Engineer: The target is Cupin, from Actinomycetes: MTGHHDPVALPGLAAELLAEARRQDSRRAARTVASRSSQRATVIALAEGADLGKHDAPPAATLQVLSGKARLETADQAWELGSGDLLPIPPERHGLHAVTDTVVLLTVALR

The starting minibinder is: SEEALERIAEEVKRIVREKMRELDLDALEVASKYYEELMARIQEVFGKDNVIEFPVYMEGDEIKVSVIVGPDALR

In silico complex, binder last:
Amino acid sequence: MTGHHDPVALPGLAAELLAEARRQDSRRAARTVASRSSQRATVIALAEGADLGKHDAPPAATLQVLSGKARLETADQAWELGSGDLLPIPPERHGLHAVTDTVVLLTVALR
Amino acid sequence: SEEALERIAEEVKRIVREKMRELDLDALEVASKYYEELMARIQEVFGKDNVIEFPVYMEGDEIKVSVIVGPDALR
Repeated sequence: MTGHHDPVALPGLAAELLAEARRQDSRRAARTVASRSSQRATVIALAEGADLGKHDAPPAATLQVLSGKARLETADQAWELGSGDLLPIPPERHGLHAVTDTVVLLTVALR
Repeated sequence: SEEALERIAEEVKRIVREKMRELDLDALEVASKYYEELMARIQEVFGKDNVIEFPVYMEGDEIKVSVIVGPDALR
């Protein structure tokens, strides 16, 4: 693992991943920045208009918007999110849509 | 497709259960230990750029896998 126990400079990483997302056909790029058996944190860049498909929520997760505007959607509800917002992820299937170029930090507790 | 997602999720669970017994580790320890190998297997199905994360967790005694992919993978 690169940088085990080293600080991660999130603003620089976010910019790097967003540039990468813009170059890729998927318009997405991600990098896991912390990983242990009980917890993982992943930085996800979505170029404007890109999506994460709907998926089940693990028991506890948060989504923090590092930059940009995004919408998290369940079957019946949506949350509009902007830079600096942190959303405890609802315990339902959900997806994510980048309204603008967006970078988020997904942190999951696995136990 | 949703069917492919279900198949790979079941394959991941099967591998995790086998390694739990083989190594005497719990499911989350196995998933963490074999994370890169499991990620590569999922990426073989969906393409490297389409797989973001695949949390493995427990609901009661059941192993659950949530594979986070782009929406095209679900079609």

Analyst: Every structure and effect here comes from a computed prediction of the interface, not from measurement.

Engineer: Do the binder substitutions Asp26His and Leu28Val together help, hurt or make no difference?

Analyst: They hurt predicted binding badly. In the starting binder, loop residue Asp26 forms a salt bridge with target Arg111, while Leu28 in helix 2 rests against target Ser37, Leu110 and Arg111. The mutant cannot be placed reliably, and this pair alone cannot show which substitution is responsible.

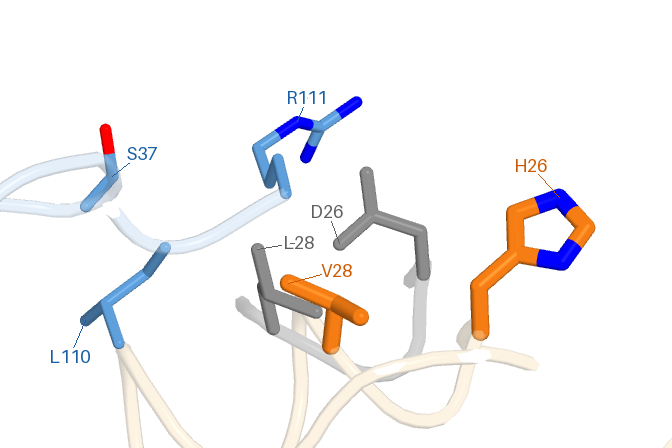
Asp26His and Leu28Val, with old side chains gray and new ones orange, near target Ser37, Leu110 and Arg111 in blue. Throughout, dashed lines are the polar contacts of just the one model drawn; only those that persist from model to model count as bonds in the text.

Engineer: What does Leu28Val alone do to binding?

Analyst: Predicted binding becomes stronger, so this mutant becomes the reference, the design to beat. Valine gives up target Ser37 but keeps Leu110 and Arg111, suggesting that a compact hydrophobic group fits better. The previous loss now points to Asp26His, probably through removal of the salt bridge.

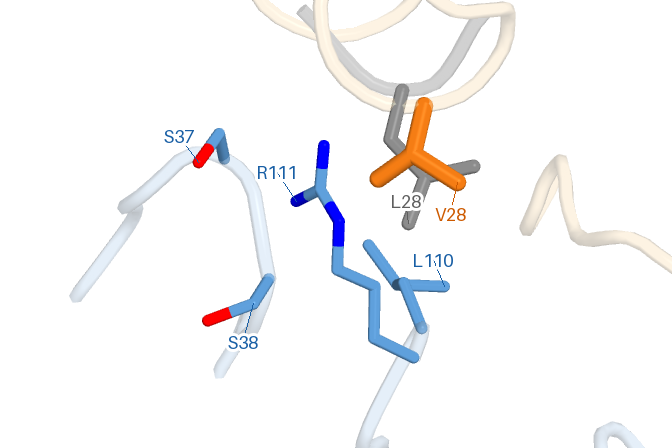
Leu28Val near target Ser37, Leu110 and Arg111.

Engineer: Is Asp26Glu with Glu53Leu a tighter or looser binder than that reference?

Analyst: Far looser in the prediction, with no dependable binding position. Glutamate lengthens the acid that pairs with target Arg111, and leucine removes the loop charge that pairs with target Arg40. Either could matter.

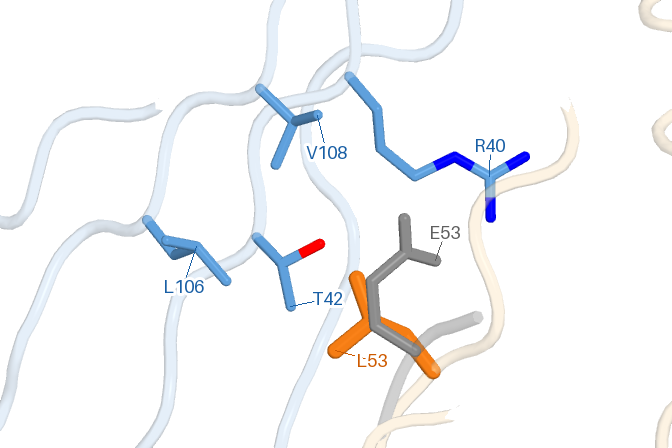
Glu53Leu near target Arg40, Thr42, Leu106 and Val108.

Engineer: Does Glu36Tyr with Ser66Asp strengthen or weaken the complex?

Analyst: It greatly weakens the modelled complex, leaving its arrangement uncertain. Binder Glu36 in helix 2 has no consistent partner, but Ser66 in strand 2 hydrogen-bonds to the backbone of target Asp56. An aspartate there might repel that acid, though its effect isn't isolated.

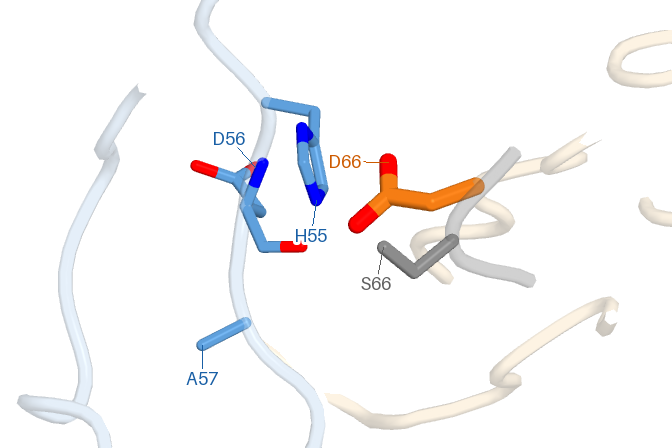
Ser66Asp near target His55, Asp56 and Ala57.

Engineer: How do you rate Phe54Glu with Pro71Asn?

Analyst: These loop substitutions hurt predicted binding severely. Binder Phe54 only grazes target Arg40, whereas Glu54 hydrogen-bonds to it through the backbone. Binder Pro71 lies against target Asp51 and Gly53; asparagine keeps Asp51 and adds hydrogen bonding to it. Other contacts shift, with binder Met58 gaining a backbone bond to target Leu110 and binder Tyr57 losing its bond to target Ala57. New hydrogen bonds need not mean a better fit.

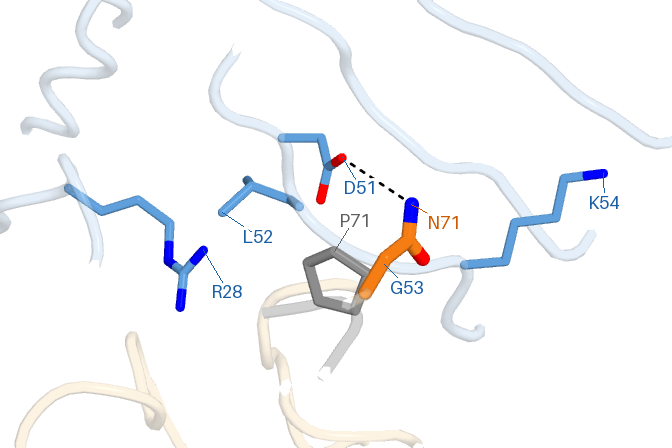
Pro71Asn near target Arg28, Asp51 and Gly53.

Engineer: What follows from Tyr57Trp with Ile68Leu?

Analyst: Binding is predicted to weaken. In strand 1, tryptophan keeps tyrosine's packing against target Pro58 and Pro59, but replaces the hydrogen bond to target Ala57's backbone with simple contact. Either loop residue at 68 touches target His55, while binder Pro71 loses target Gly53. The cost could come from either substitution.

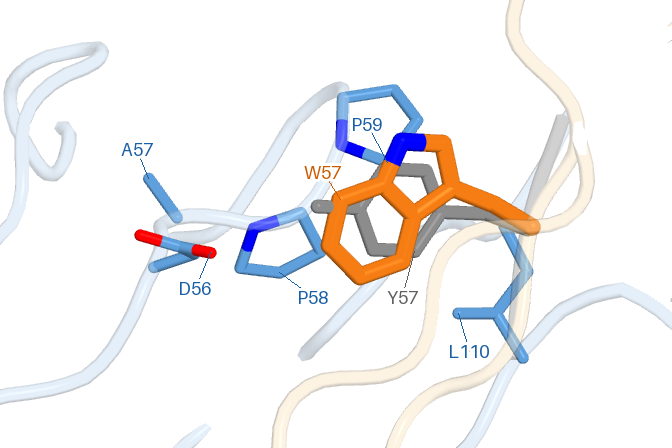
Tyr57Trp near target Ala57, Pro58 and Pro59.

Engineer: Is the mutant with Glu2Asp and Glu36Trp tighter or looser?

Analyst: Much looser, as modelled, and without a trustworthy placement. Neither glutamate, in binder helices 1 and 2 respectively, holds a lasting contact with the target, so the contacts don't explain this.

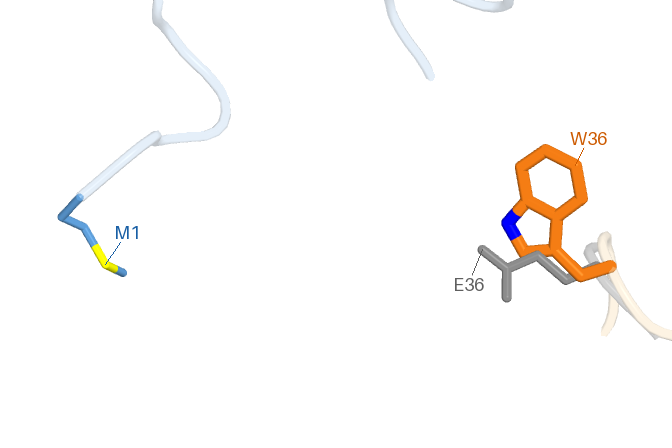
Glu36Trp with target Met1.

Engineer: Do Tyr35Lys and Glu36Tyr strengthen or weaken the complex?

Analyst: They weaken the predicted complex. Tyr35 in binder helix 2 leans on target Arg40, whereas neither new residue engages the target steadily. Lysine removes a ring and may put positive charge near that arginine, although contacts also shift elsewhere. Glu36Tyr permits a defined complex here, which casts more suspicion on Ser66Asp in the earlier pair.

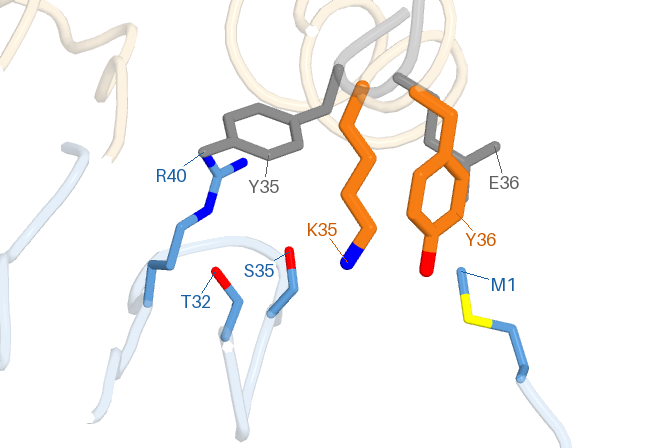
Tyr35Lys and Glu36Tyr with target Met1, Thr32, Ser35 and Arg40.

Engineer: Is Asn50Trp helpful, harmful or neutral?

Analyst: Very harmful to predicted binding. The binder's loop asparagine hydrogen-bonds to target Arg28, and with tryptophan no convincing complex emerges. The site probably suits a small polar group better than a bulky ring.

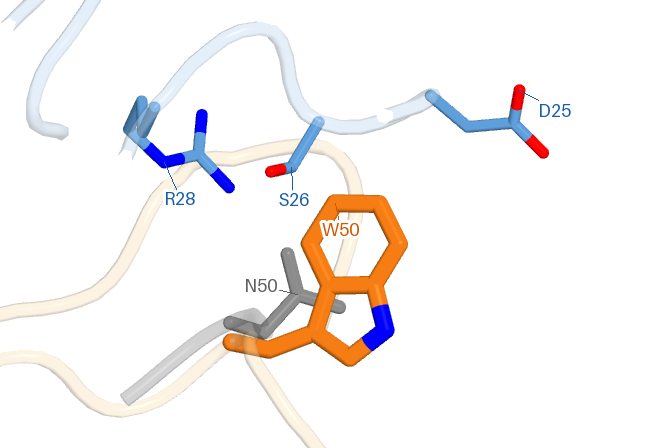
Asn50Trp near target Asp25, Ser26 and Arg28.

Engineer: What happens to binding with Ser66His and Leu74His?

Analyst: It is expected to become far weaker, and the binder's position is unresolved. Binder Ser66 normally bonds to the backbone of target Asp56, and loop residue Leu74 covers target Gly53. Histidine could crowd the first site or pack poorly at the second.

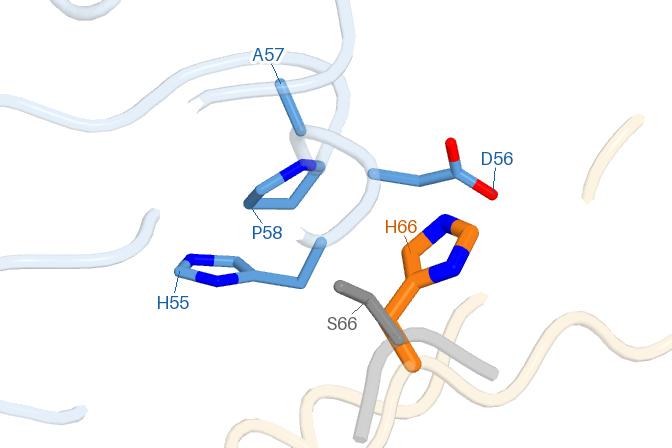
Ser66His near target His55, Asp56, Ala57 and Pro58.

Engineer: Does Gly70Ser give a tighter or looser binder?

Analyst: A looser one, by prediction. This loop glycine only brushes target Arg28, Asp51 and Gly53, while serine packs against Arg28 and hydrogen-bonds to it. Those gains don't explain the decline; perhaps the loop needs a backbone shape that glycine adopts more easily.

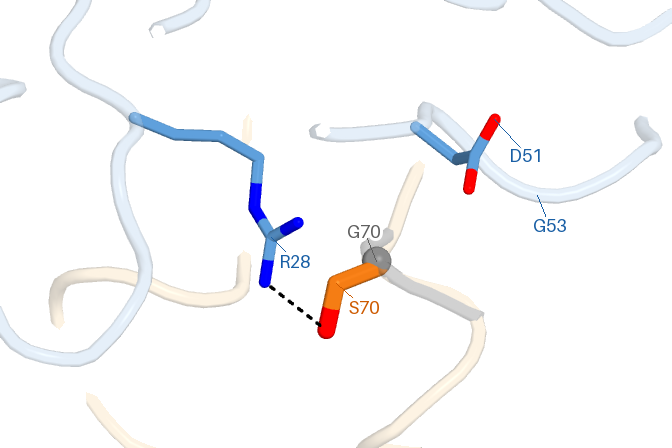
Gly70Ser near target Arg28, Asp51 and Gly53.

Engineer: Does Ser32Tyr with Pro71Ser strengthen or weaken the complex?

Analyst: It greatly strengthens the modelled complex, and both substitutions join Val28 in the reference. In helix 2, Ser32 touches only target Ser37, whereas tyrosine also reaches Arg36. Binder Ser71 trades proline's packing for a hydrogen bond to target Asp51. Elsewhere, binder Glu29 gains a hydrogen bond to target Ser37 and a salt bridge to Arg111, and binder Asp72 pairs with target Arg28. A broader ring and a small hydrogen-bond donor may seat the binder better, but the credit belongs to the pair.

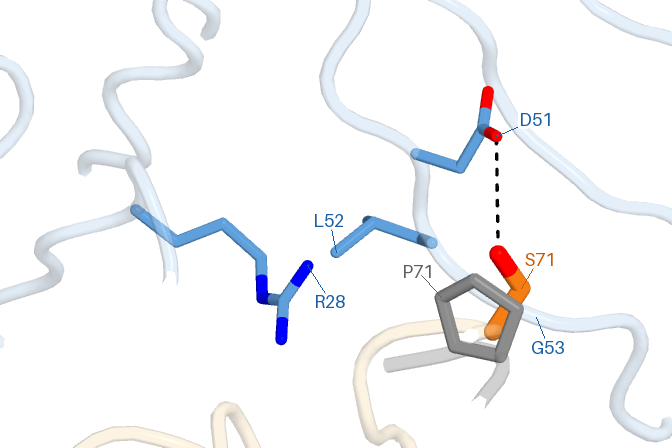
Pro71Ser near target Arg28, Asp51, Leu52 and Gly53.

Engineer: How does Tyr32Glu rate against this new reference?

Analyst: It hurts predicted binding. Glutamate exchanges the ring's contacts with target Arg36 and Ser37 for a hydrogen bond to Ser35 and a salt bridge with Arg40. Binder Glu29 loses both partners, and binder Pro55 leaves target Pro58. Aromatic packing seems worth more here than another charge pair.

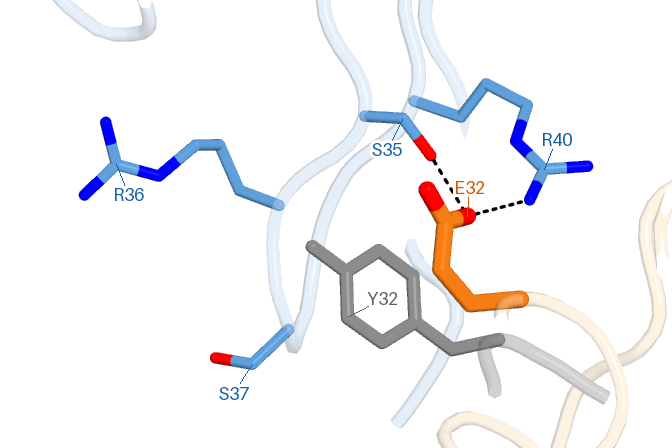
Tyr32Glu near target Ser35, Arg36, Ser37 and Arg40.

Engineer: What consequence does Ser66Gln have?

Analyst: Computed binding becomes much weaker. Glutamine still touches target Asp56, but the hydrogen bond moves from that residue's backbone to Ala57's. Together with the aspartate and histidine mutants, this suggests that serine's short reach suits the spacing.

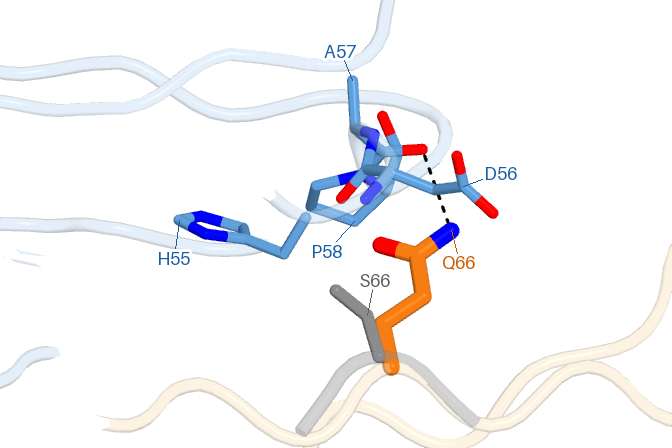
Ser66Gln near target His55, Asp56 and Ala57.

Engineer: Is Val28Met with Asn50Tyr tighter or looser than the reference?

Analyst: Far looser in the prediction, with no settled arrangement. Methionine lengthens the side chain facing target Leu110 and Arg111, and tyrosine replaces the amide bonded to target Arg28. Both positions fared better with the smaller residue before, so either may contribute.

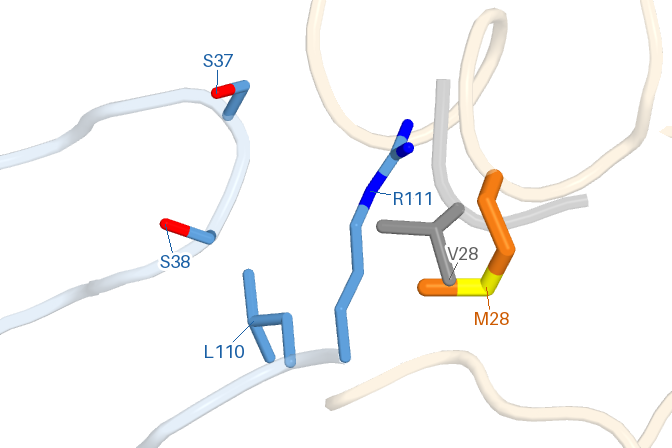
Val28Met near target Ser37, Leu110 and Arg111.

Engineer: Do Glu53Tyr and Val56Tyr make the complex stronger or weaker?

Analyst: Much weaker, as computed, and its geometry is unreliable. Binder position 53 again loses the charge that pairs with target Arg40. Val56 in binder strand 1 only skims target Leu110, but a ring might not fit there. The two effects can't be separated.

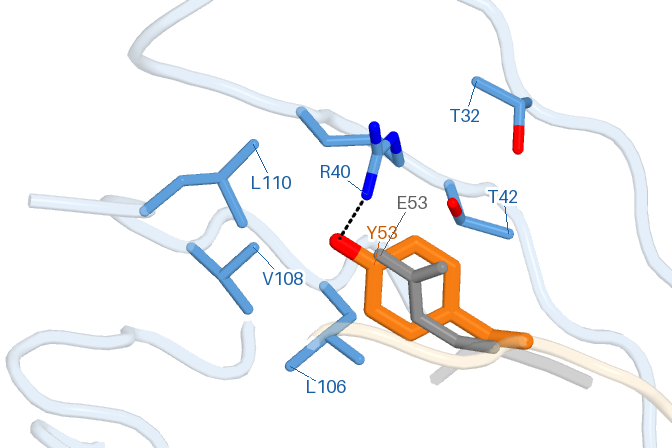
Glu53Tyr near target Thr32, Arg40, Thr42 and Leu110.

Engineer: Does Gly70Trp help, hurt or change nothing?

Analyst: It hurts predicted affinity sharply. Where glycine makes only glancing contact, tryptophan lies against target Arg28, Ile44, Leu46 and Leu52, while binder Ile52 loses target Ala30. As with serine, added contact accompanies a poorer result, consistent with this loop needing glycine's small size or flexibility.

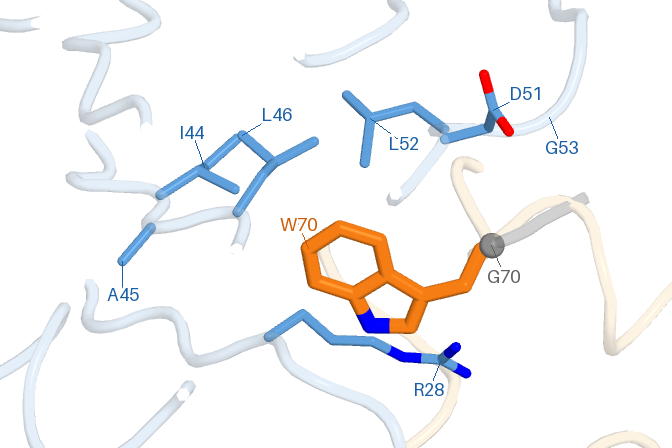
Gly70Trp near target Arg28, Ile44, Leu46 and Leu52.

Engineer: What do Ala9Lys and Tyr57Trp do to binding?

Analyst: Predicted binding becomes stronger, making this the reference. Ala9 in binder helix 1 has no regular partner, but lysine forms a salt bridge with target Asp56, despite the like charge of target Arg93 nearby. Tryptophan again covers target Ala57, Pro58 and Pro59 without tyrosine's hydrogen bond. Binder Glu53 loses its packing against target Arg40 but keeps the salt bridge. The lysine is a plausible contributor, yet Tyr57Trp appears in both a better and a worse pair, and neither substitution is seen alone.

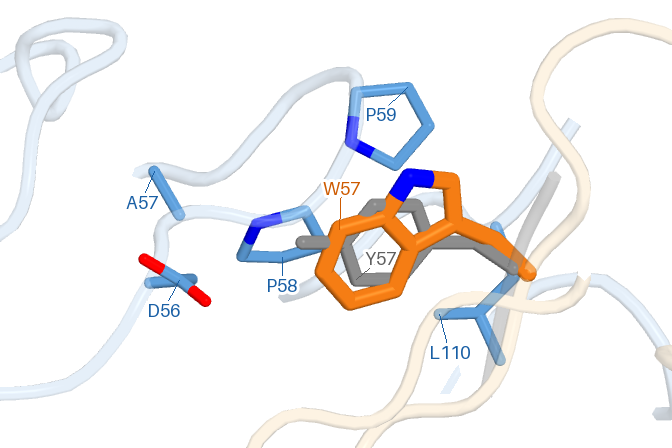
Tyr57Trp near target Asp56, Ala57, Pro58 and Pro59.

Engineer: Which design ranks highest overall?

Analyst: The one carrying Ala9Lys, Leu28Val, Ser32Tyr, Tyr57Trp and Pro71Ser, whose confidently predicted interface ranks far above the start: SEEALERIKEEVKRIVREKMRELDLDAVEVAYKYYEELMARIQEVFGKDNVIEFPVWMEGDEIKVSVIVGSDALR

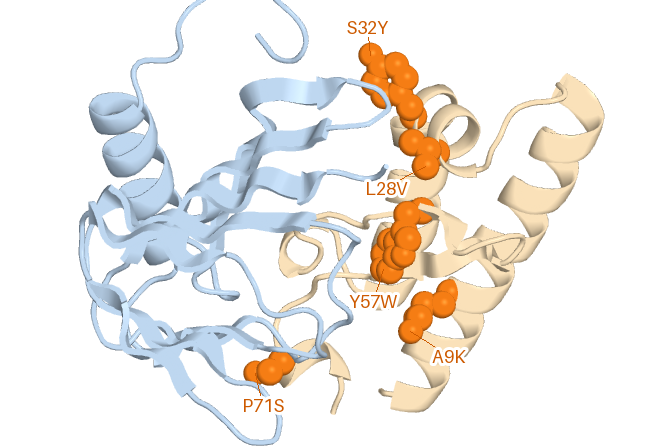
The whole final complex, with the target pale blue, the binder pale orange and side chains that differ from the start as orange spheres.

Engineer: What does this target want from a binder?

Analyst: The predictions favor acids facing its arginines: binder Asp26 and Glu29 at target Arg111, binder Glu53 at target Arg40, and binder Asp72 at target Arg28. Binder Lys9 supplies the opposite charge for target Asp56.

For packing, they favor compact Val28 against target Leu110 and Arg111, Tyr32 against target Arg36 and Ser37, Tyr35 against target Arg40, and an aromatic residue at 57 over target Pro58 and Pro59. Binder Ile52 covers the target's hydrophobic Ala30, Ile44 and Leu52. Short polar groups suit the hydrogen bonds: binder Asn50 to target Arg28, Ser66 to the target's Asp56 backbone, and Ser71 to target Asp51.

Single substitutions argue most directly against enlarging binder Val28, Asn50 or Ser66, trading Tyr32 for an acid, or replacing Gly70. Paired ones also caution against altering Asp26 or Glu53. Throughout, the predictions favor side chains that fit the available spacing over those that merely add contacts.